The target was a putative bacterial transcriptional regulator of the PadR family. Its site combined a helical surface with neighboring strands and loops, and the binder was a 64-residue minibinder with three helices.

Target sequence: MRIERELMRGAGPAAVLKLLEPGERYGYELVQRLANQSEGLLTMGQSTLYPLLYNLEAKKLIAGRTDTAGTRPRRYYRLTARGKRELAKQQKQWETVTAAMAALGVTGPRPGGAA

Starting binder sequence: MTEEELDKIIDDYIEEITSQLSLEEAREFFKEFKKNLKKFKGFYSEDEVKGMQKFLDKFKEKIQ

Structure prediction before any mutation:
């Protein structure tokens, strides 16, 4: 199954950027929110999510800060101005791809069983 | 991004992860990260792979 590859190239980055649109979040919160808000369809463990976060930060699409005020250090991630522009671009690209895949019949009503 | 900036990011990520996980959990994280990098290496650029490998090397030192 190639779902993780597609997630890592297109869906994963867009999903993370979208989750950061309302405000900053820490890494474990992103794991939980990704699973919950995608209804389990784009679930990533920390070992898959942190490489994605690293690559987004290296591209300056997100920025991290470490908060040491609590009982444990937490690294909070926020969307940068560049990240906001990339999210808008990704949203348009996903709309285009979704329309194209639907027109080709790749997506649509789930293939029904003979029932 | 400069190599020094990337090194600091790696150190900050390692500190966050190890501060939130038990040692046993951190070792499991390391195993899964390593497995996922190997499985999906062709998805990443050479520079991304180098960064993730540096992350793994530094993480391994921290959980020993």
């Amino acid at each position: 199954m190639r779902i993780e590859r597609e997630l890592m190239r297109g869906a994963g980055p867009a999903a993370v950027l979208k989750l950061l649109e309302p405000g900053e979040r820490y890494g474990y919160e992103l794991v939980q929110r990704l699973a919950n808000q995608s209804e389990g369809l784009l679930t990533m463990g920390q070992s898959t999510l942190y490489p994605l976060l690293y690559n987004l930060e290296a591209k300056k699409l997100i920025a991290g800060r470490t908060d040491t005020a609590g009982t444990r250090p937490r690294r909070y991630y926020r969307l940068t101005a560049r990240g906001k522009r990339e999210l808008a671009k990704q949203q348009k690209q996903w709309e285009t791809v979704t329309a194209a895949m639907a027109a080709l019949g790749v997506t649509g009503p789930r293939p029904g069983g003979a029932a | 991004m400069t190599e020094e900036e990337l090194d600091k990011i790696i150190d900050d990520y390692i500190e966050e992860i190890t501060s939130q996980l038990s040692l046993e959990e951190a070792r499991e994280f390391f195993k899964e990260f390593k497995k996922n990098l190997k499985k999906f290496k062709g998805f990443y650029s050479e520079d991304e792979v180098k960064g993730m490998q540096k992350f793994l090397d530094k993480f391994k030192e921290k959980i020993q």

On the target, the site took in helical residues R5, E6, R9, G10 and much of Q46 to K59, strand residues R74, R75 and Y77, and loop residues K60, T68 and P73. All structures and binding effects here were computed, and none was tested by experiment. Each mutant was compared with the baseline, the best design up to that point. The first baseline, the starting binder, could not be placed reliably on the target.

F40V, in the binder's second helix, left predicted binding about the same. It replaced an aromatic ring with a small branched side chain, but neither version docked convincingly, so the tie said little about what this position needed.

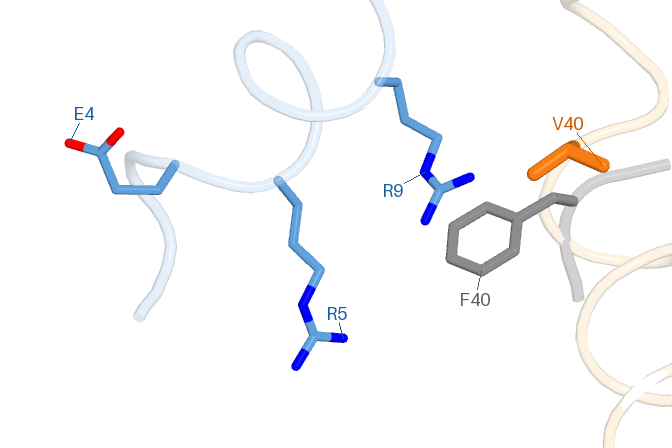
F40V near target E4, R5 and R9, with the old side chain in gray, the new one in orange and target residues in blue. In every panel, a dashed line is a polar contact in that particular model; the text follows the consensus of the predictions, so the two can differ.

E32Q, in the same helix, performed on a par with the baseline in silico. Glutamine removed a negative charge while keeping nearly the same shape. The binder's placement stayed uncertain, and the mutation was not kept.

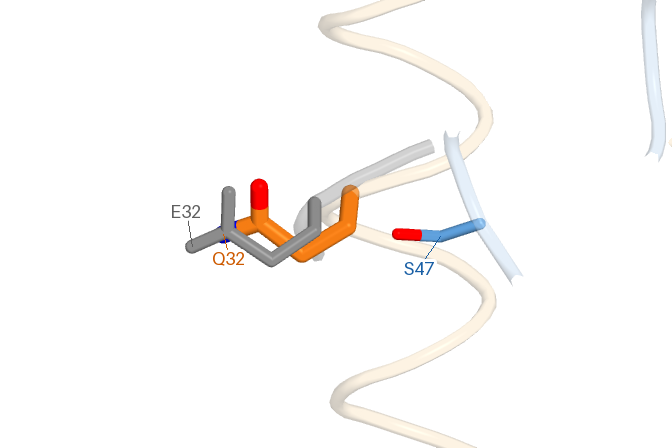
E32Q beside target S47.

The double mutant Y13F and I17F was expected to be a weaker binder. In the first helix, it removed a hydroxyl at position 13 and added a bulky ring one turn along. There were no trustworthy contacts to explain the decline, and neither mutation could be singled out.

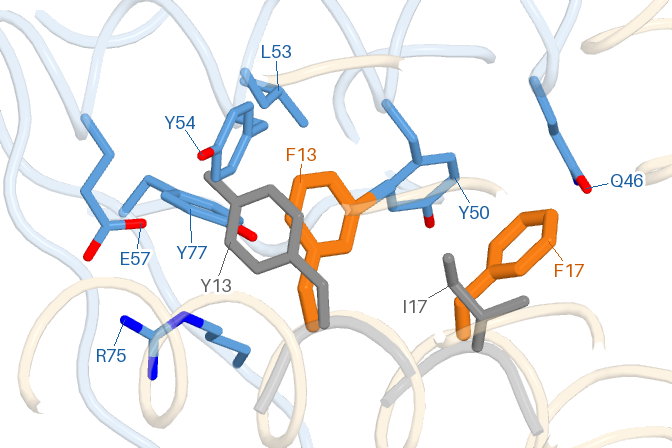
Y13F and I17F with target Y50, L53, Y54, E57, R75 and Y77.

Y13D underperformed in silico. A large aromatic side chain became a short, charged one that is less suited to a helix. Lost packing or helix stability might have been responsible, but the models were too uncertain to tell.

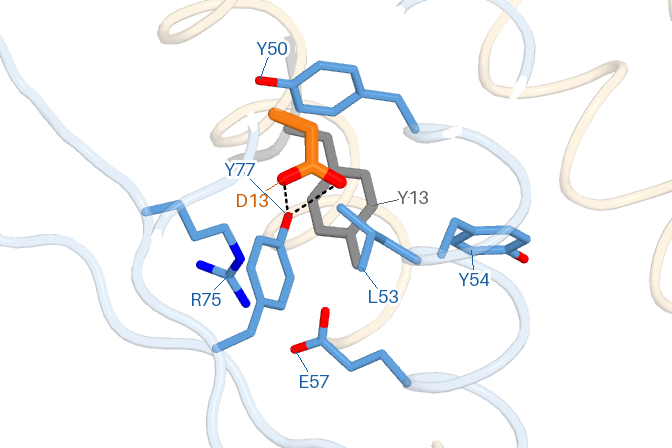
Y13D with target Y50, L53, Y54, E57, R75 and Y77.

With Y44W, in the loop between the binder's second and third helices, expected binding was essentially unchanged. The larger ring did not settle the binder on the target, and the starting design remained the baseline.

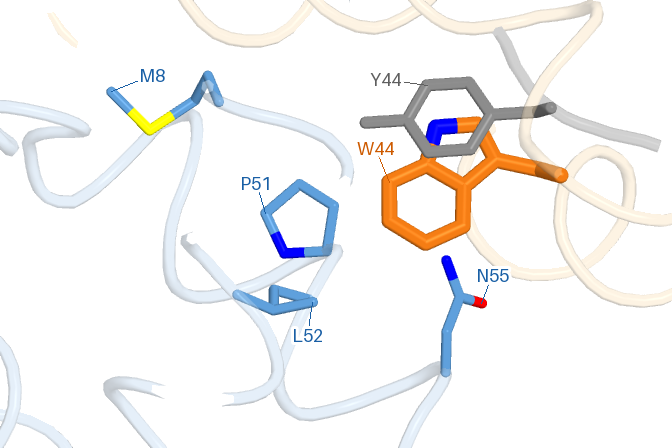
Y44W near target M8, P51, L52 and N55.

F33N with F43Q was predicted to give a weaker binder. Both mutations exchanged a phenylalanine in the second helix for a polar amide, removing hydrophobic surface that could serve either the fold or an interface. Without a dependable model of the complex, the cause stayed open.

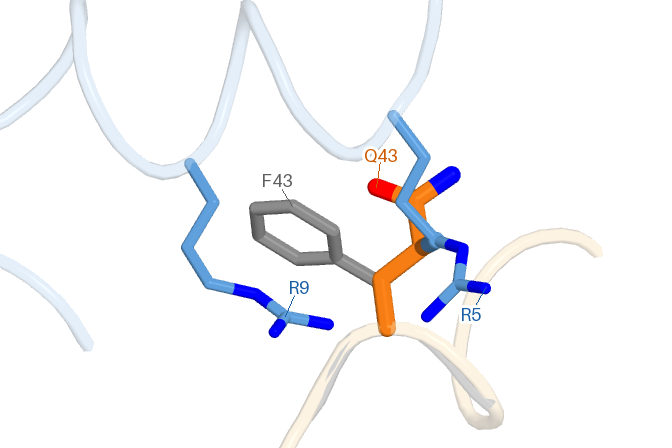
F43Q near target R5 and R9, with the old binder laid onto the new pose.

E15Y with D47E outperformed the baseline in silico, and both were carried forward. The binder now adopted a credible position, with Y15 of its first helix resting against target P73. Binder E47, in the third helix, made no consistent contact with the target. Aromatic rings often pair well with proline, which made Y15 an attractive explanation. However, glutamate also favors a helix more than aspartate does, and the two contributions were never separated.

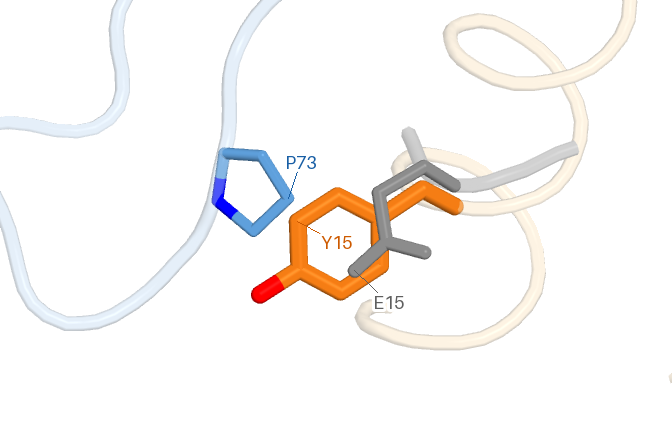
E15Y beside target P73.

N36W with F43N, both in the second helix, was expected to be a weaker binder. Binder N36 had only grazed target R5, S47 and T48. Binder F43 had lain against target E6 and R9, with a backbone hydrogen bond involving R9. The mutant could no longer be placed reliably. Losing the ring at 43 may have removed useful packing, or tryptophan may have been too large for position 36.

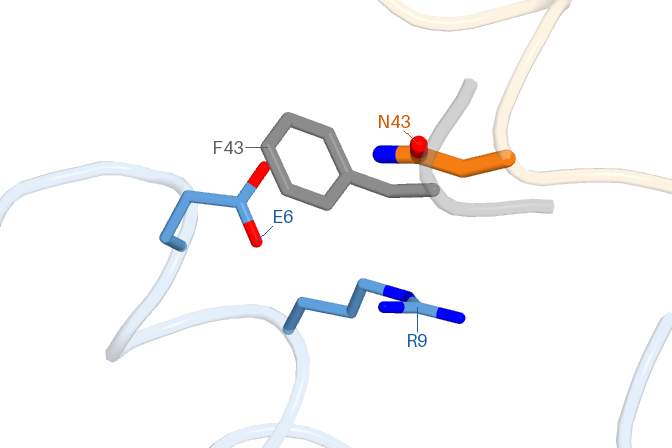
F43N with target E6 and R9.

I9L, in the first helix, was predicted to be a stronger binder and became the baseline. Isoleucine had contacted target Y54 and E57, and leucine kept both while also reaching A58. Leucine branches farther from the backbone and suits helices well, so it may have fitted this surface more comfortably. The gain came despite losses elsewhere: binder L6 left target Y54, binder D12 stopped packing against target R75, and binder Y13 lost its hydrogen bond to the backbone of target Y54.

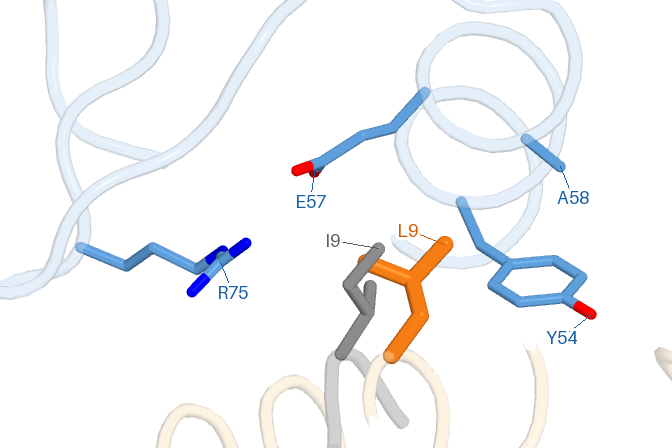
I9L with target Y54, E57, A58 and R75.

L6V with G51N underperformed by a wide margin in silico. Binder L6, in the first helix, had touched target A58, while binder G51, in the third, had just brushed target Y54. The mutant had no dependable binding position. Valine might have been too short to replace leucine, or asparagine might have crowded a gap that glycine left open.

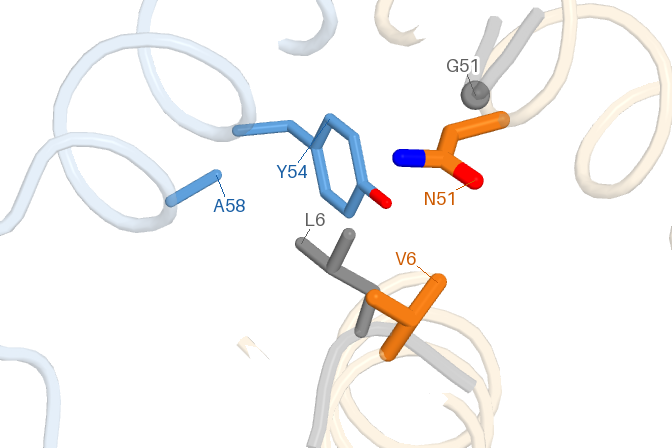
L6V and G51N with target Y54 and A58.

E32Y was expected to be a weaker binder. Both glutamate and tyrosine made only glancing contact with target S47, so the ring found no new surface to cover. These contacts did not explain the decline, but they showed that an aromatic residue near the interface does not necessarily join it.

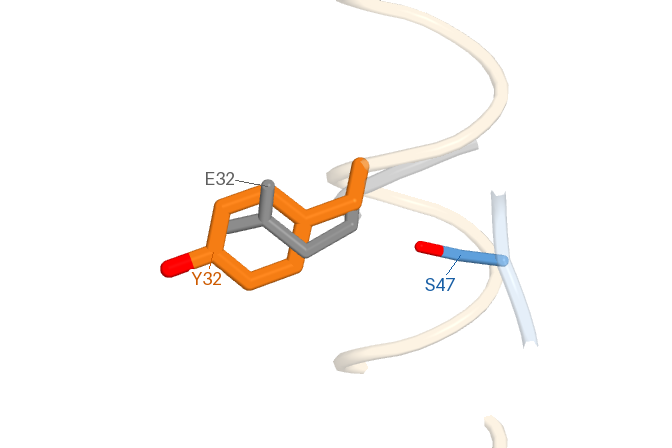
E32Y beside target S47.

Combining L6F with F29Y gave what was predicted to be a much weaker binder. In the baseline, binder L6 met target A58, and binder F29, in the second helix, nestled against target Q46, S47 and Y50. The mutant's placement became uncertain. Either the extra bulk at 6 or the new hydroxyl at 29 could have disturbed a close fit.

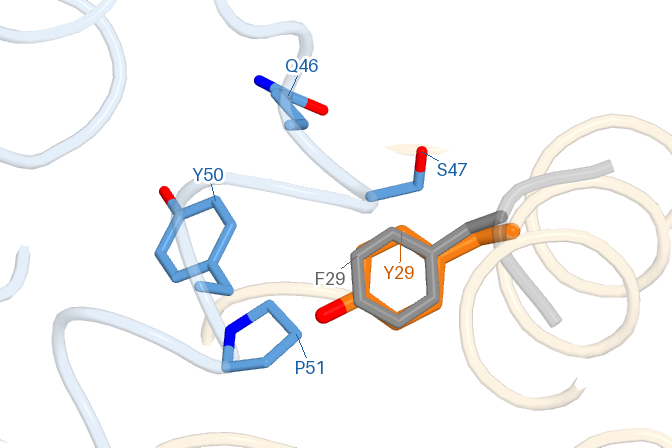
F29Y with target Q46, S47, Y50 and P51.

Y15F with F29Y also heavily underperformed in silico. Binder Y15 had leaned on target P73 and binder F29 on target Q46, S47 and Y50, but the mutant did not dock convincingly. Since F29Y appeared in two large declines, it was the natural suspect, perhaps because its hydroxyl lacked room or a hydrogen-bonding partner. It was never tried alone, however, so Y15F could not be cleared.

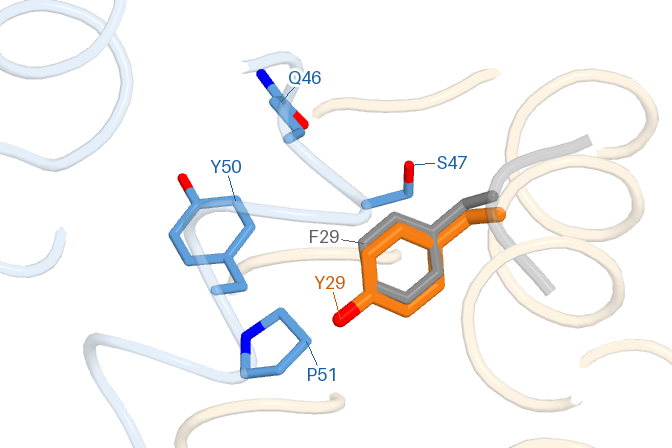
F29Y, from the mutant that also carried Y15F, with target Q46, S47, Y50 and P51.

E16L, in the first helix, was expected to be a much stronger binder and was adopted as the baseline. Glutamate had touched target Y50 and R75, hydrogen bonding to Y50 and to the backbone of R75. Leucine gave up those bonds but covered a broader patch made of target Y50, P73, R74 and R75. The likely lesson was that this patch preferred a nonpolar partner despite its arginines, whose side chains have long hydrocarbon stems. Burying a carboxylate also means stripping away its water, a cost that hydrogen bonds may not repay.

The surrounding contacts shifted too. Binder Y13 traded a hydrogen bond to the backbone of target L53 for one to target Y77, binder L6 moved from target A58 to Y54, and binder N36 came against target R9. The salt bridge between binder D12 and target R75 disappeared.

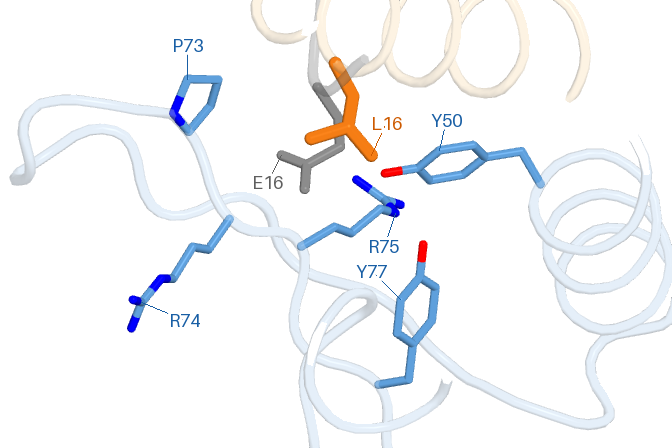
E16L with target Y50, P73, R74, R75 and Y77.

L16E with F40N fell far below the baseline in silico. The restored glutamate recovered its hydrogen bonds but lost contact with target P73. At binder position 40, phenylalanine had spanned target R5, E6 and R9, whereas asparagine reached only R5. Binder D12 regained its salt bridge, binder Y13 switched back from target Y77 to the L53 backbone, and binder N36 left target R9. Undoing E16L probably accounted for much of the loss, leaving the share due to F40N unknown.

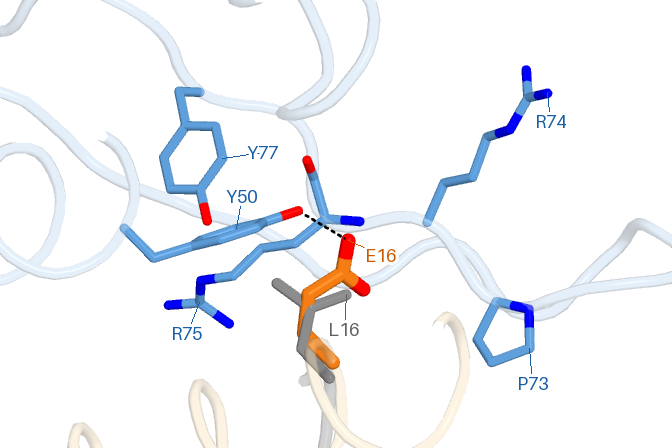
L16E with target Y50, P73, R74, R75 and Y77.

For Y15W, predicted binding stayed level with the baseline. Tryptophan kept the contact with target P73 and extended to T68, while binder F43 shifted from target E6 to G10. Either ring apparently served against the proline, and the extra reach brought no clear benefit, so tyrosine stayed.

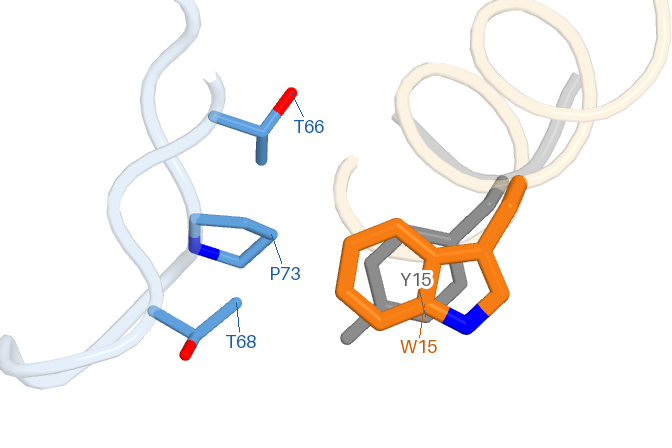
Y15W with target T66, T68 and P73.

L9M underperformed in silico. Methionine touched the same target residues as leucine, namely Y54, E57 and A58, but binder L6 lost its contact with target Y54, and binder Y13 lost its packing against target Y50 and L53. Salt bridges from binder D12 to target R75 and from binder E32 to target R5 did not compensate, nor did a contact between binder E28 and target S47. The longer, more flexible side chain may have seated the first helix less well.

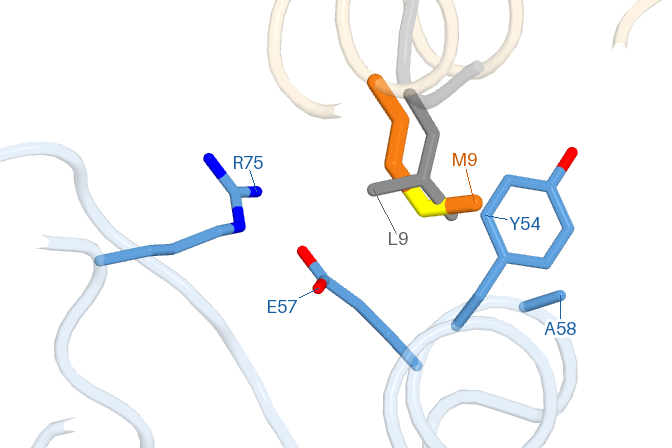
L9M with target Y54, E57, A58 and R75.

L16F was expected to bind about as well as the baseline. Phenylalanine covered the same target patch of Y50, P73, R74 and R75, consistent with a preference for nonpolar side chains. Its bulk seemed to require some adjustment, since binder Y13 and Y15 lost their packing against target Y50 and P73, respectively, and binder Q20 lost its hydrogen bond to target Y50. Leucine was retained.

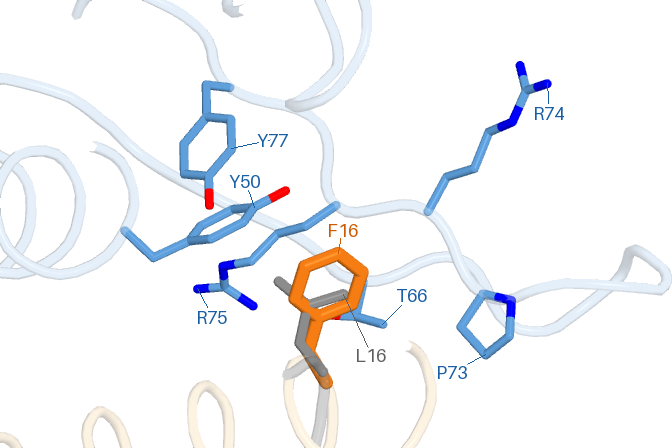
L16F with target Y50, T66, P73, R74, R75 and Y77.

The best design overall carried I9L, E15Y, E16L and D47E. It was expected to be a much stronger binder than the starting design, and its interface was modeled with confidence.

Final binder sequence: MTEEELDKLIDDYIYLITSQLSLEEAREFFKEFKKNLKKFKGFYSEEEVKGMQKFLDKFKEKIQ

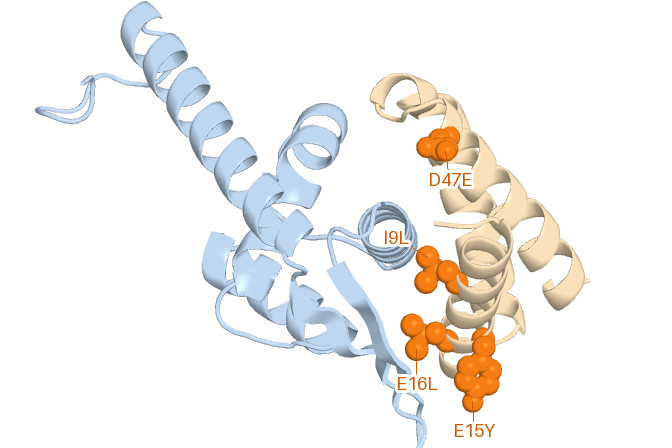
The final complex, with the target in pale blue, the binder in pale orange and side chains that differ from the start as orange spheres.

For this target, the predictions favored a first helix that laid nonpolar and aromatic side chains along the site. The clearest preference was for leucine or phenylalanine at binder position 16, covering target Y50, P73, R74 and R75. At binder position 9, leucine suited target Y54, E57 and A58 better than isoleucine or methionine did, while at 15 either tyrosine or tryptophan served against target P73. Binder Y13 sat among target Y50, L53, Y54, R75 and Y77 and hydrogen bonded to E57 and Y77, roles that fitted a ring bearing a hydroxyl. Binder L6 and I10 added cover over target Y54, and binder I17 over target Y50.

The second helix supplied phenylalanines, with binder F29 against target Q46, S47 and Y50, binder F33 against target P51, and binder F40 and F43 against target E6 and R9. In the third helix, binder M52 met target Y54 and N55, and binder E48 formed a salt bridge with target K59, though neither was varied.

The predictions argued against acidic residues at binder positions 13 and 16 and against tyrosine at 32. More tentatively, because the evidence came from double mutants, they discouraged resizing binder L6 or G51, adding a hydroxyl to F29, or replacing the interface phenylalanines with polar amides. Overall, they favored well-fitted nonpolar packing over additional salt bridges, even beside the target's arginines.